Residue replacements in a nanobody against a Methylocystaceae lipocalin-like domain-containing protein

The target was a lipocalin-like domain-containing protein from Methylocystaceae, with the sequence: MFASHRACVSEIERQYADDQRRIAEKTVEADGSSRETSLETSGIERTGTNDVRYQATIWYHHGRVRTDLGKIETSHSFETRLQECKGAMLHMSGETGYTLSTFEPWKKSAP

The starting nanobody, numbered sequentially along its chain, was: DVQLQASGGGSVQAGGSLRLSCVASQNLSRFVIVGWYRQVPGSQRERVALIGIKRAIYAGSVEGRFTISRDNAKNSIYLQMNNLKPEDSAVYYCRARGSEEYWGQGTQVTVSS

Predicted complex (target, then binder):
């Protein structure tokens, strides 16, 4: 429990700023591998007089060339953020690590 | 304390379409990740599609054919399934995750050739 509602909200604001710093645009390496991190959120919302909520999903995408399959395999995972201030009480929860693998044809330059 | 009611399943011919719906008993905006899973008897339940606020990811076998959406105003999660194949036959379950995890009861989809 925080000293005040404002102190609780400040911690949510700190977490939001940290999550924003995680954003990384897609990059593709020389070996064809790729990475991207994105933040999806509606921001910090007031849900009542002394109630504030922050919801976010941090999406992670990691692509690698599967030469054995002739395809690019992209792993998709996520981390969720749910933080609520109910007065000065911070409630936190989250989920990590659901992965869907997707595949697309690998386009060699030649032939 | 949250209930998810799945509906919209049924029998269709290959190439047909179905739209699945899942209605939450509480405000859907409290659920950070929502999605659809499917299960064929004798197999593990598999992820079909997940959506956060707007960003969706799909299993490769359904990408381009299925579209997940959420409408927080209607407390509903949808799965539009186009160009259905016999391989899509399964029980489809919706899932919502916020502070806790909730599952729908399932709706059967049967695609005949």
């Amino acid at each position: 429990m925080f000293a005040s509602h404002r102190a609780c909200v400040s911690e949510i604001e700190r977490q939001y700023a940290d999550d924003q710093r995680r954003i990384a645009e897609k990059t593709v390496e020389a070996d064809g591998s790729s990475r991207e991190t994105s933040l999806e959120t509606s921001g910090i919302e007031r849900t009542g007089t002394n109630d504030v909520r922050y919801q976010a999903t941090i999406w992670y995408h990691h692509g690698r060339v599967r030469t054995d399959l002739g395809k690019i395999e992209t792993s998709h995972s996520f981390e969720t953020r749910l933080q609520e201030c109910k007065g000065a009480m911070l409630h936190m929860s989250g989920e990590t690590g659901y992965t869907l693998s997707t595949f697309e044809p690998w386009k060699k330059s030649a032939p | 304390d949250v209930q998810l009611q799945a509906s919209g399943g049924g029998s269709v011919q290959a190439g047909g379409s179905l739209r699945l719906s899942c209605v939450a008993s509480q405000n859907l905006s409290r659920f950070v990740i929502v999605g659809w899973y499917r299960q064929v008897p004798g197999s593990q339940r598999e992820r079909v599609a997940l959506i956060g606020i707007k960003r969706a990811i799909y299993a490769g076998s359904v990408e381009g054919r299925f579209t997940i959406s959420r409408d927080n105003a209607k407390n509903s999660i949808y799965l539009q399934m186009n160009n259905l194949k016999p391989e899509d036959s399964a029980v489809y379950y919706c899932r919502a995750r916020g502070s806790e995890e909730y599952w729908g009861q399932g709706t059967q989809v049967t695609v005949s050739s």

All structures and binding effects described here were predicted by computation rather than measured.

For the R55Y variant, predicted binding to the target deteriorated. In CDR2, R55 had formed a salt bridge with target E36, hydrogen-bonded to target S38 and H61, and rested against target W59. The variant could not be placed reliably, suggesting that a rigid, neutral ring was a poor substitute for a flexible cation here. The starting design remained the incumbent, the best design so far.

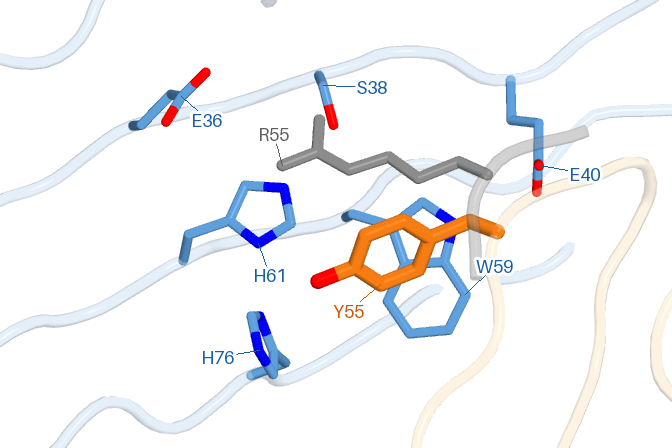
R55Y is shown with the old side chain in gray, the new one in orange, and target E36, S38, E40, W59, H61 and H76 in blue. These views use one predicted model apiece and draw its polar contacts as dashes; the discussion ignores those that don't recur across predictions.

E101W, in CDR3, was predicted to be very harmful to binding. Binder E101 had only grazed target Y98, and the variant gave no dependable model of the complex, so the contacts did not explain the size of the loss.

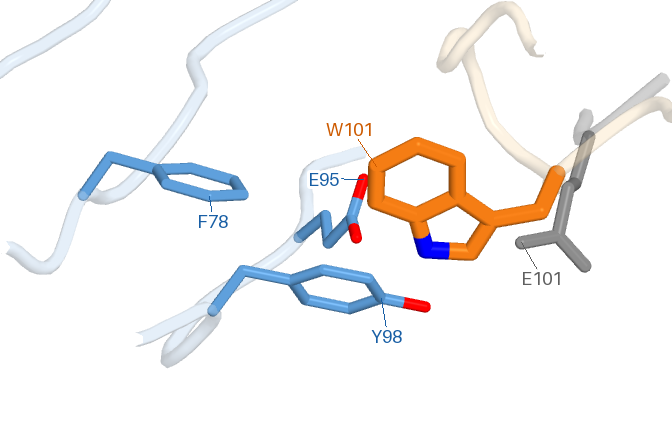
E101W is overlaid on the earlier design's pose, with target F78, E95 and Y98.

The sequence containing S99Q was computed to bind more tightly and became the incumbent. The short CDR3 serine had scarcely reached target L82 and S93, whereas glutamine lay against target L82 and H91 and hydrogen-bonded to target E84 and S93. Its extra length probably brought an amide, able both to donate and to accept hydrogen bonds, within reach of these strand residues.

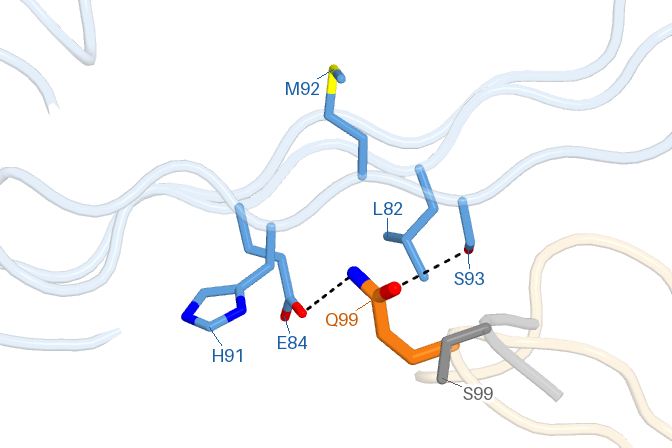
S99Q is shown with target L82, E84, H91, M92 and S93.

Following S29G/I33Y in CDR1, predicted affinity fell far below that of the incumbent. The backbone of binder S29 had hydrogen-bonded to target Q55, and binder I33 had sat against target W59, F78 and T80. No reliable binding arrangement emerged for the variant. Glycine may have loosened the loop, or tyrosine may have crowded the aromatic patch, but the two effects could not be separated.

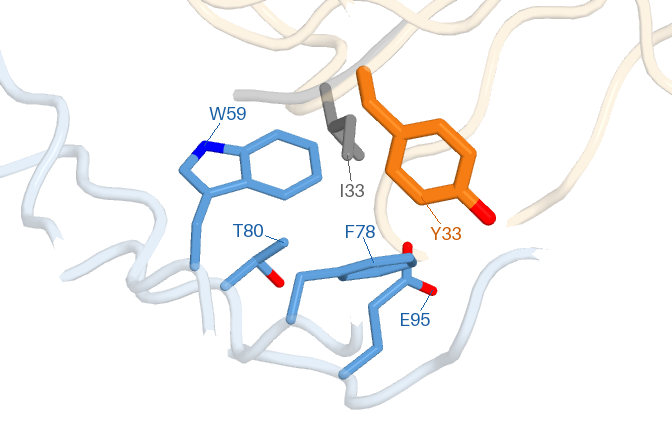
I33Y is shown with target W59, F78, T80 and E95.

In terms of modelled binding, K54Y was a large step backward from the incumbent. In CDR2, K54 had hydrogen-bonded to target E40 through its backbone, which tyrosine could in principle also do. The variant's position on the target was uncertain, leaving the cause unresolved.

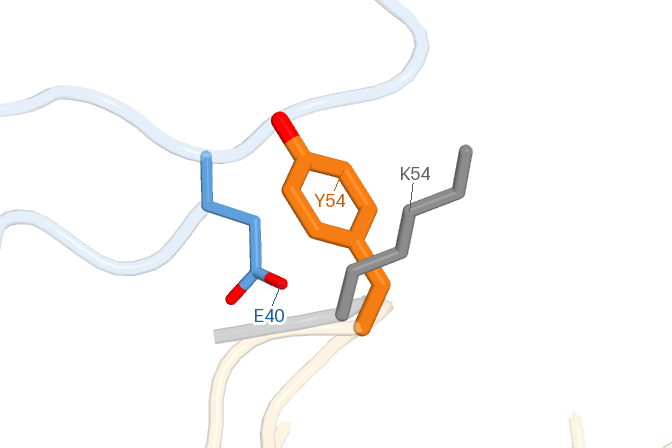
K54Y is shown with target E40.

According to the structural model, S29D/Y58W left binding essentially unaffected, and the pair was not retained. Binder D29 kept the backbone hydrogen bond to target Q55. In CDR2, W58 made a backbone hydrogen bond to target T99, which tyrosine had only brushed. This gain may have been offset by lost packing of binder V32 on target L82 and of binder I33 on target W59.

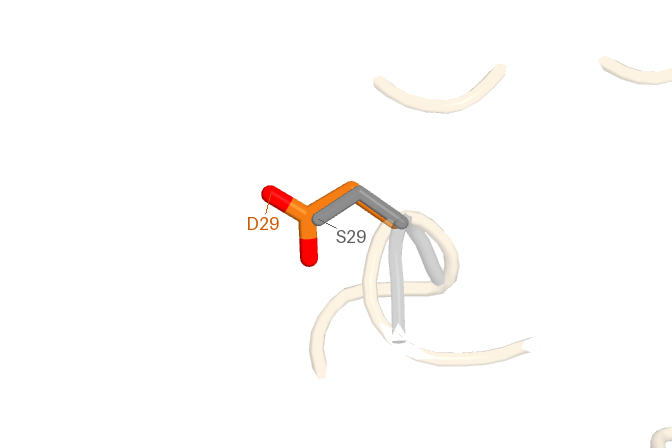
S29D is shown, with no target residue close enough to be drawn.

For the G98D variant, binding was expected to weaken. This CDR3 position kept its backbone hydrogen bond to target S93, but the carboxylate found no partner. Meanwhile, binder V32 left target T80 and L82 for target A56, suggesting that adding a side chain at the glycine disturbed the seating of CDR1.

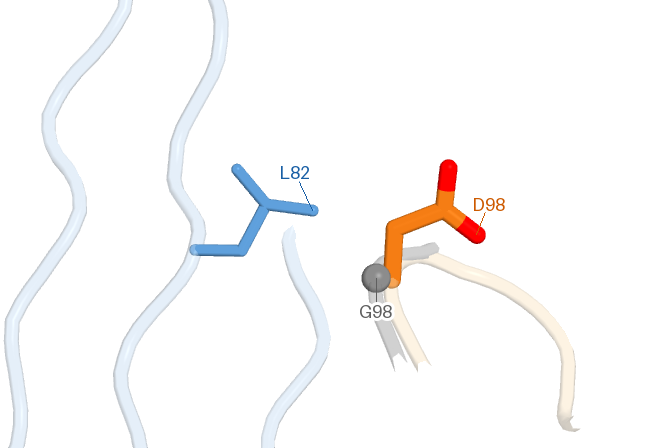
G98D is shown with target L82.

V32T/I53L was beneficial for predicted binding, and both replacements entered the incumbent. In CDR1, threonine preserved valine's packing on target Q55 and T80 and added a hydrogen bond to that glutamine, although contact with target L82 was lost. In CDR2, leucine kept the backbone hydrogen bond to target E40 and extended its packing from target E40 and T41 to S42. Either the added hydroxyl or the altered branching could have accounted for the gain.

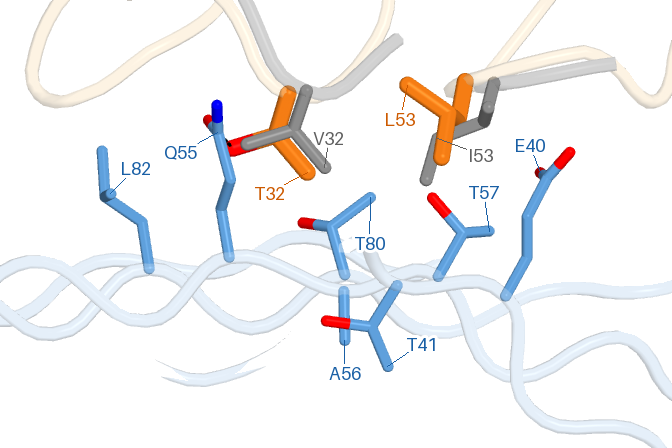
V32T/I53L is shown with target residues including E40, T41, Q55, T80 and L82.

The sequence containing R55K was predicted to bind about as tightly as the incumbent, which kept its arginine. Lysine lost the hydrogen bond to target S38 but preserved the backbone bond to target E40 and the packing on target W59. Taken with the tyrosine result, this suggested that a long, flexible, positive side chain mattered more than that particular hydrogen bond.

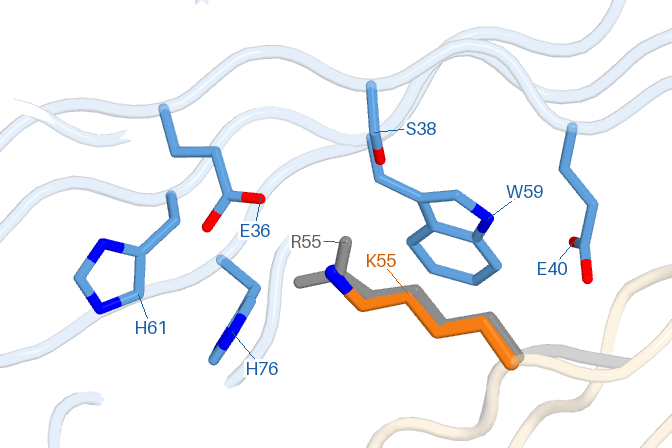
R55K is shown with target E36, S38, E40, W59, H61 and H76.

Following T32V/R97E, computed affinity decreased sharply. Restoring valine removed the hydrogen bond to target Q55, while in CDR3 the salt bridge from R97 to target E95 gave way to two neighboring negative charges. Binder G98 and Q99 also lost hydrogen bonds to target S93 and E84, respectively. Charge repulsion was a plausible contributor, although neither replacement was tested alone.

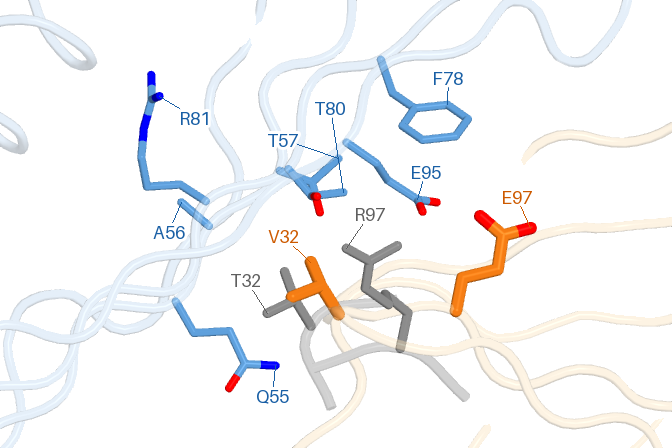
T32V/R97E is shown with target residues including Q55, F78, T80 and E95.

K54Y, repeated on the newer incumbent, was again a major setback for predicted binding. This time tyrosine kept the backbone hydrogen bond to target E40 and also leaned against that residue. Elsewhere, binder I57 gained contact with target L100, and binder Q99 lost a hydrogen bond to the backbone of target H91. These modest changes did not account for so large a loss.

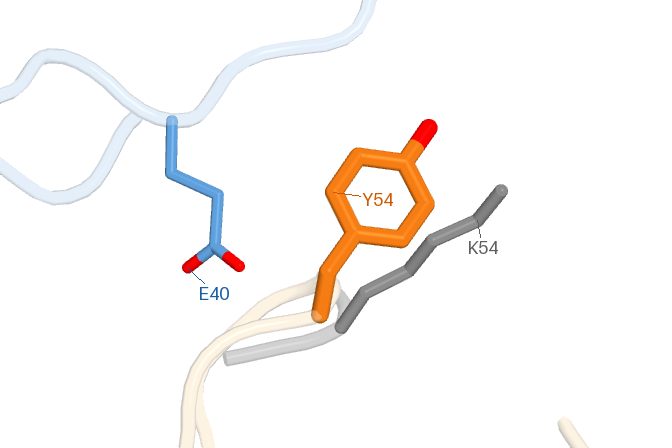
K54Y is shown beside target E40.

In the structural model, I57L made little difference to binding and was not adopted. Both isomers lay against target W59, H76, F78 and T99, so this largely aromatic surface appeared to accept either branching pattern from CDR2.

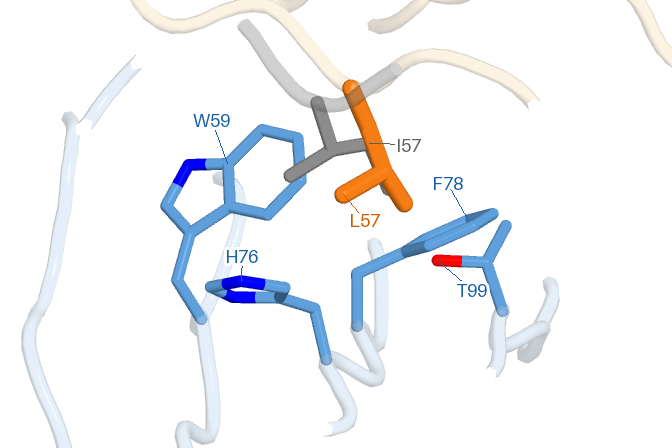
I57L is shown with target W59, H76, F78 and T99.

For the R30E/L53H variant, modelled binding deteriorated. Binder position 30, in CDR1, made only glancing contact with target R53 and Q55 with either charge. Binder H53 kept its contacts with target E40 but lost leucine's packing on target T41 and S42. The flat, polar ring may have fitted less well, although an effect of the charge reversal could not be excluded.

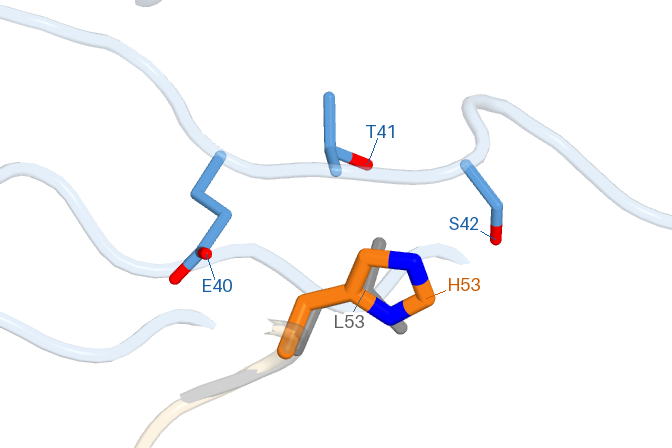
L53H is shown with target E40, T41 and S42.

S29W/Y58L was computed to be detrimental to binding. Binder W29 kept the backbone bond to target Q55 and added packing on target R53, while binder L58 only skimmed target L100 and T102. Other new contacts included a salt bridge from binder R30 to target E84, but binder T32, L50 and I57 lost packing on target Q55, F78 and T99, respectively. The pair apparently rearranged the interface at a net cost.

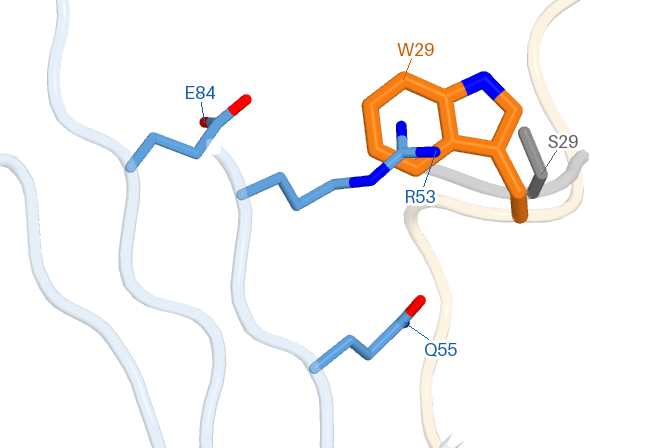
S29W is shown with target R53, Q55 and E84.

The sequence containing L53K was predicted to bind more loosely. Lysine kept the contacts with target E40 and hydrogen-bonded to target S42, but formed no salt bridge and gave up the packing on target T41 and S42. Binder Q99 also lost its bond to the backbone of target H91. An aliphatic side chain therefore seemed to suit this target loop better than a charged one, despite the adjacent glutamate.

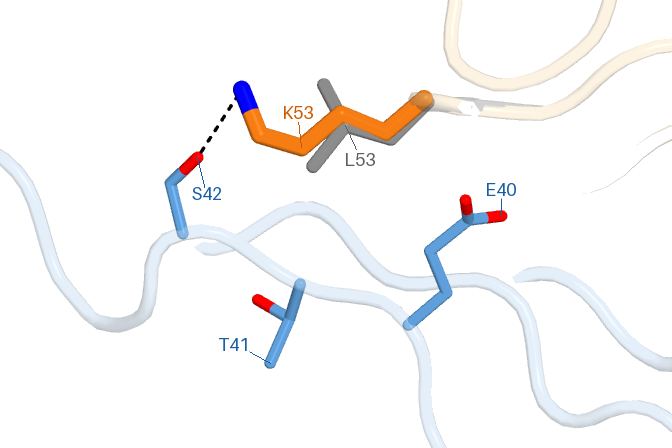
L53K is shown with target E40, T41 and S42.

Following L50I, predicted affinity increased over that of the incumbent, and the replacement was kept. Leucine at this CDR2 position had touched only target F78, whereas isoleucine reached target W59 as well. Framework R47 also gained packing on target F78, and binder Y58 gained a backbone hydrogen bond to target T99. Branching nearer the backbone probably gave a closer fit to the two aromatic rings.

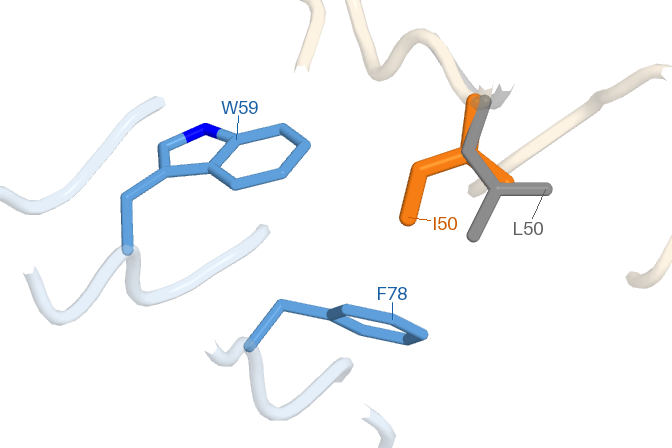
L50I is shown with target W59 and F78.

The best design overall carried V32T/L50I/I53L/S99Q. Its interface was modelled with confidence, and it was predicted to bind far better than the starting nanobody. Its sequence was: DVQLQASGGGSVQAGGSLRLSCVASQNLSRFTIVGWYRQVPGSQRERVAIIGLKRAIYAGSVEGRFTISRDNAKNSIYLQMNNLKPEDSAVYYCRARGQEEYWGQGTQVTVSS

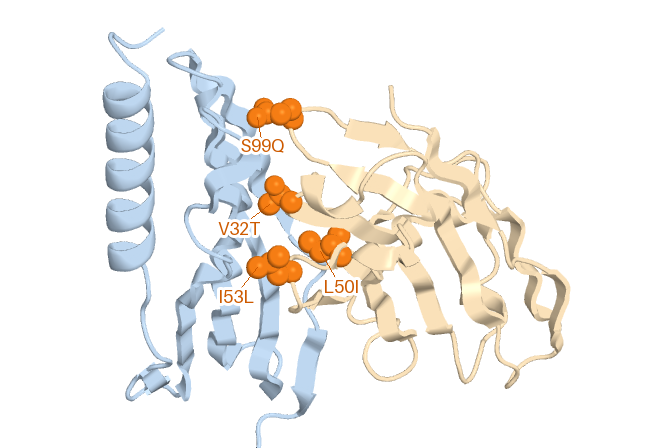
The final complex is shown with the target in pale blue, the binder in pale orange, and the side chains that differ from the start as orange spheres.

Overall, the predictions favored branched aliphatic side chains at binder positions 33, 50 and 57 against the target surface around W59 and F78, with isoleucine preferred at 50. Binder residues 53 to 55 held target E40 through backbone hydrogen bonds and fared best with leucine at 53, lysine at 54, and arginine or lysine at 55. In CDR3, the favored arrangement paired R95 and R97 with target E95, kept glycine at 98, and used Q99 to reach target E84, H91 and S93. Binder T32 supplied a hydrogen bond to target Q55, although its benefit was seen only together with L53. The predictions disfavored tyrosine at binder position 54 or 55, tryptophan at 101, aspartate at 98 and lysine at 53. Less certainly, because the evidence came from paired replacements, they also argued against tyrosine at binder position 33 and an acidic residue facing target E95.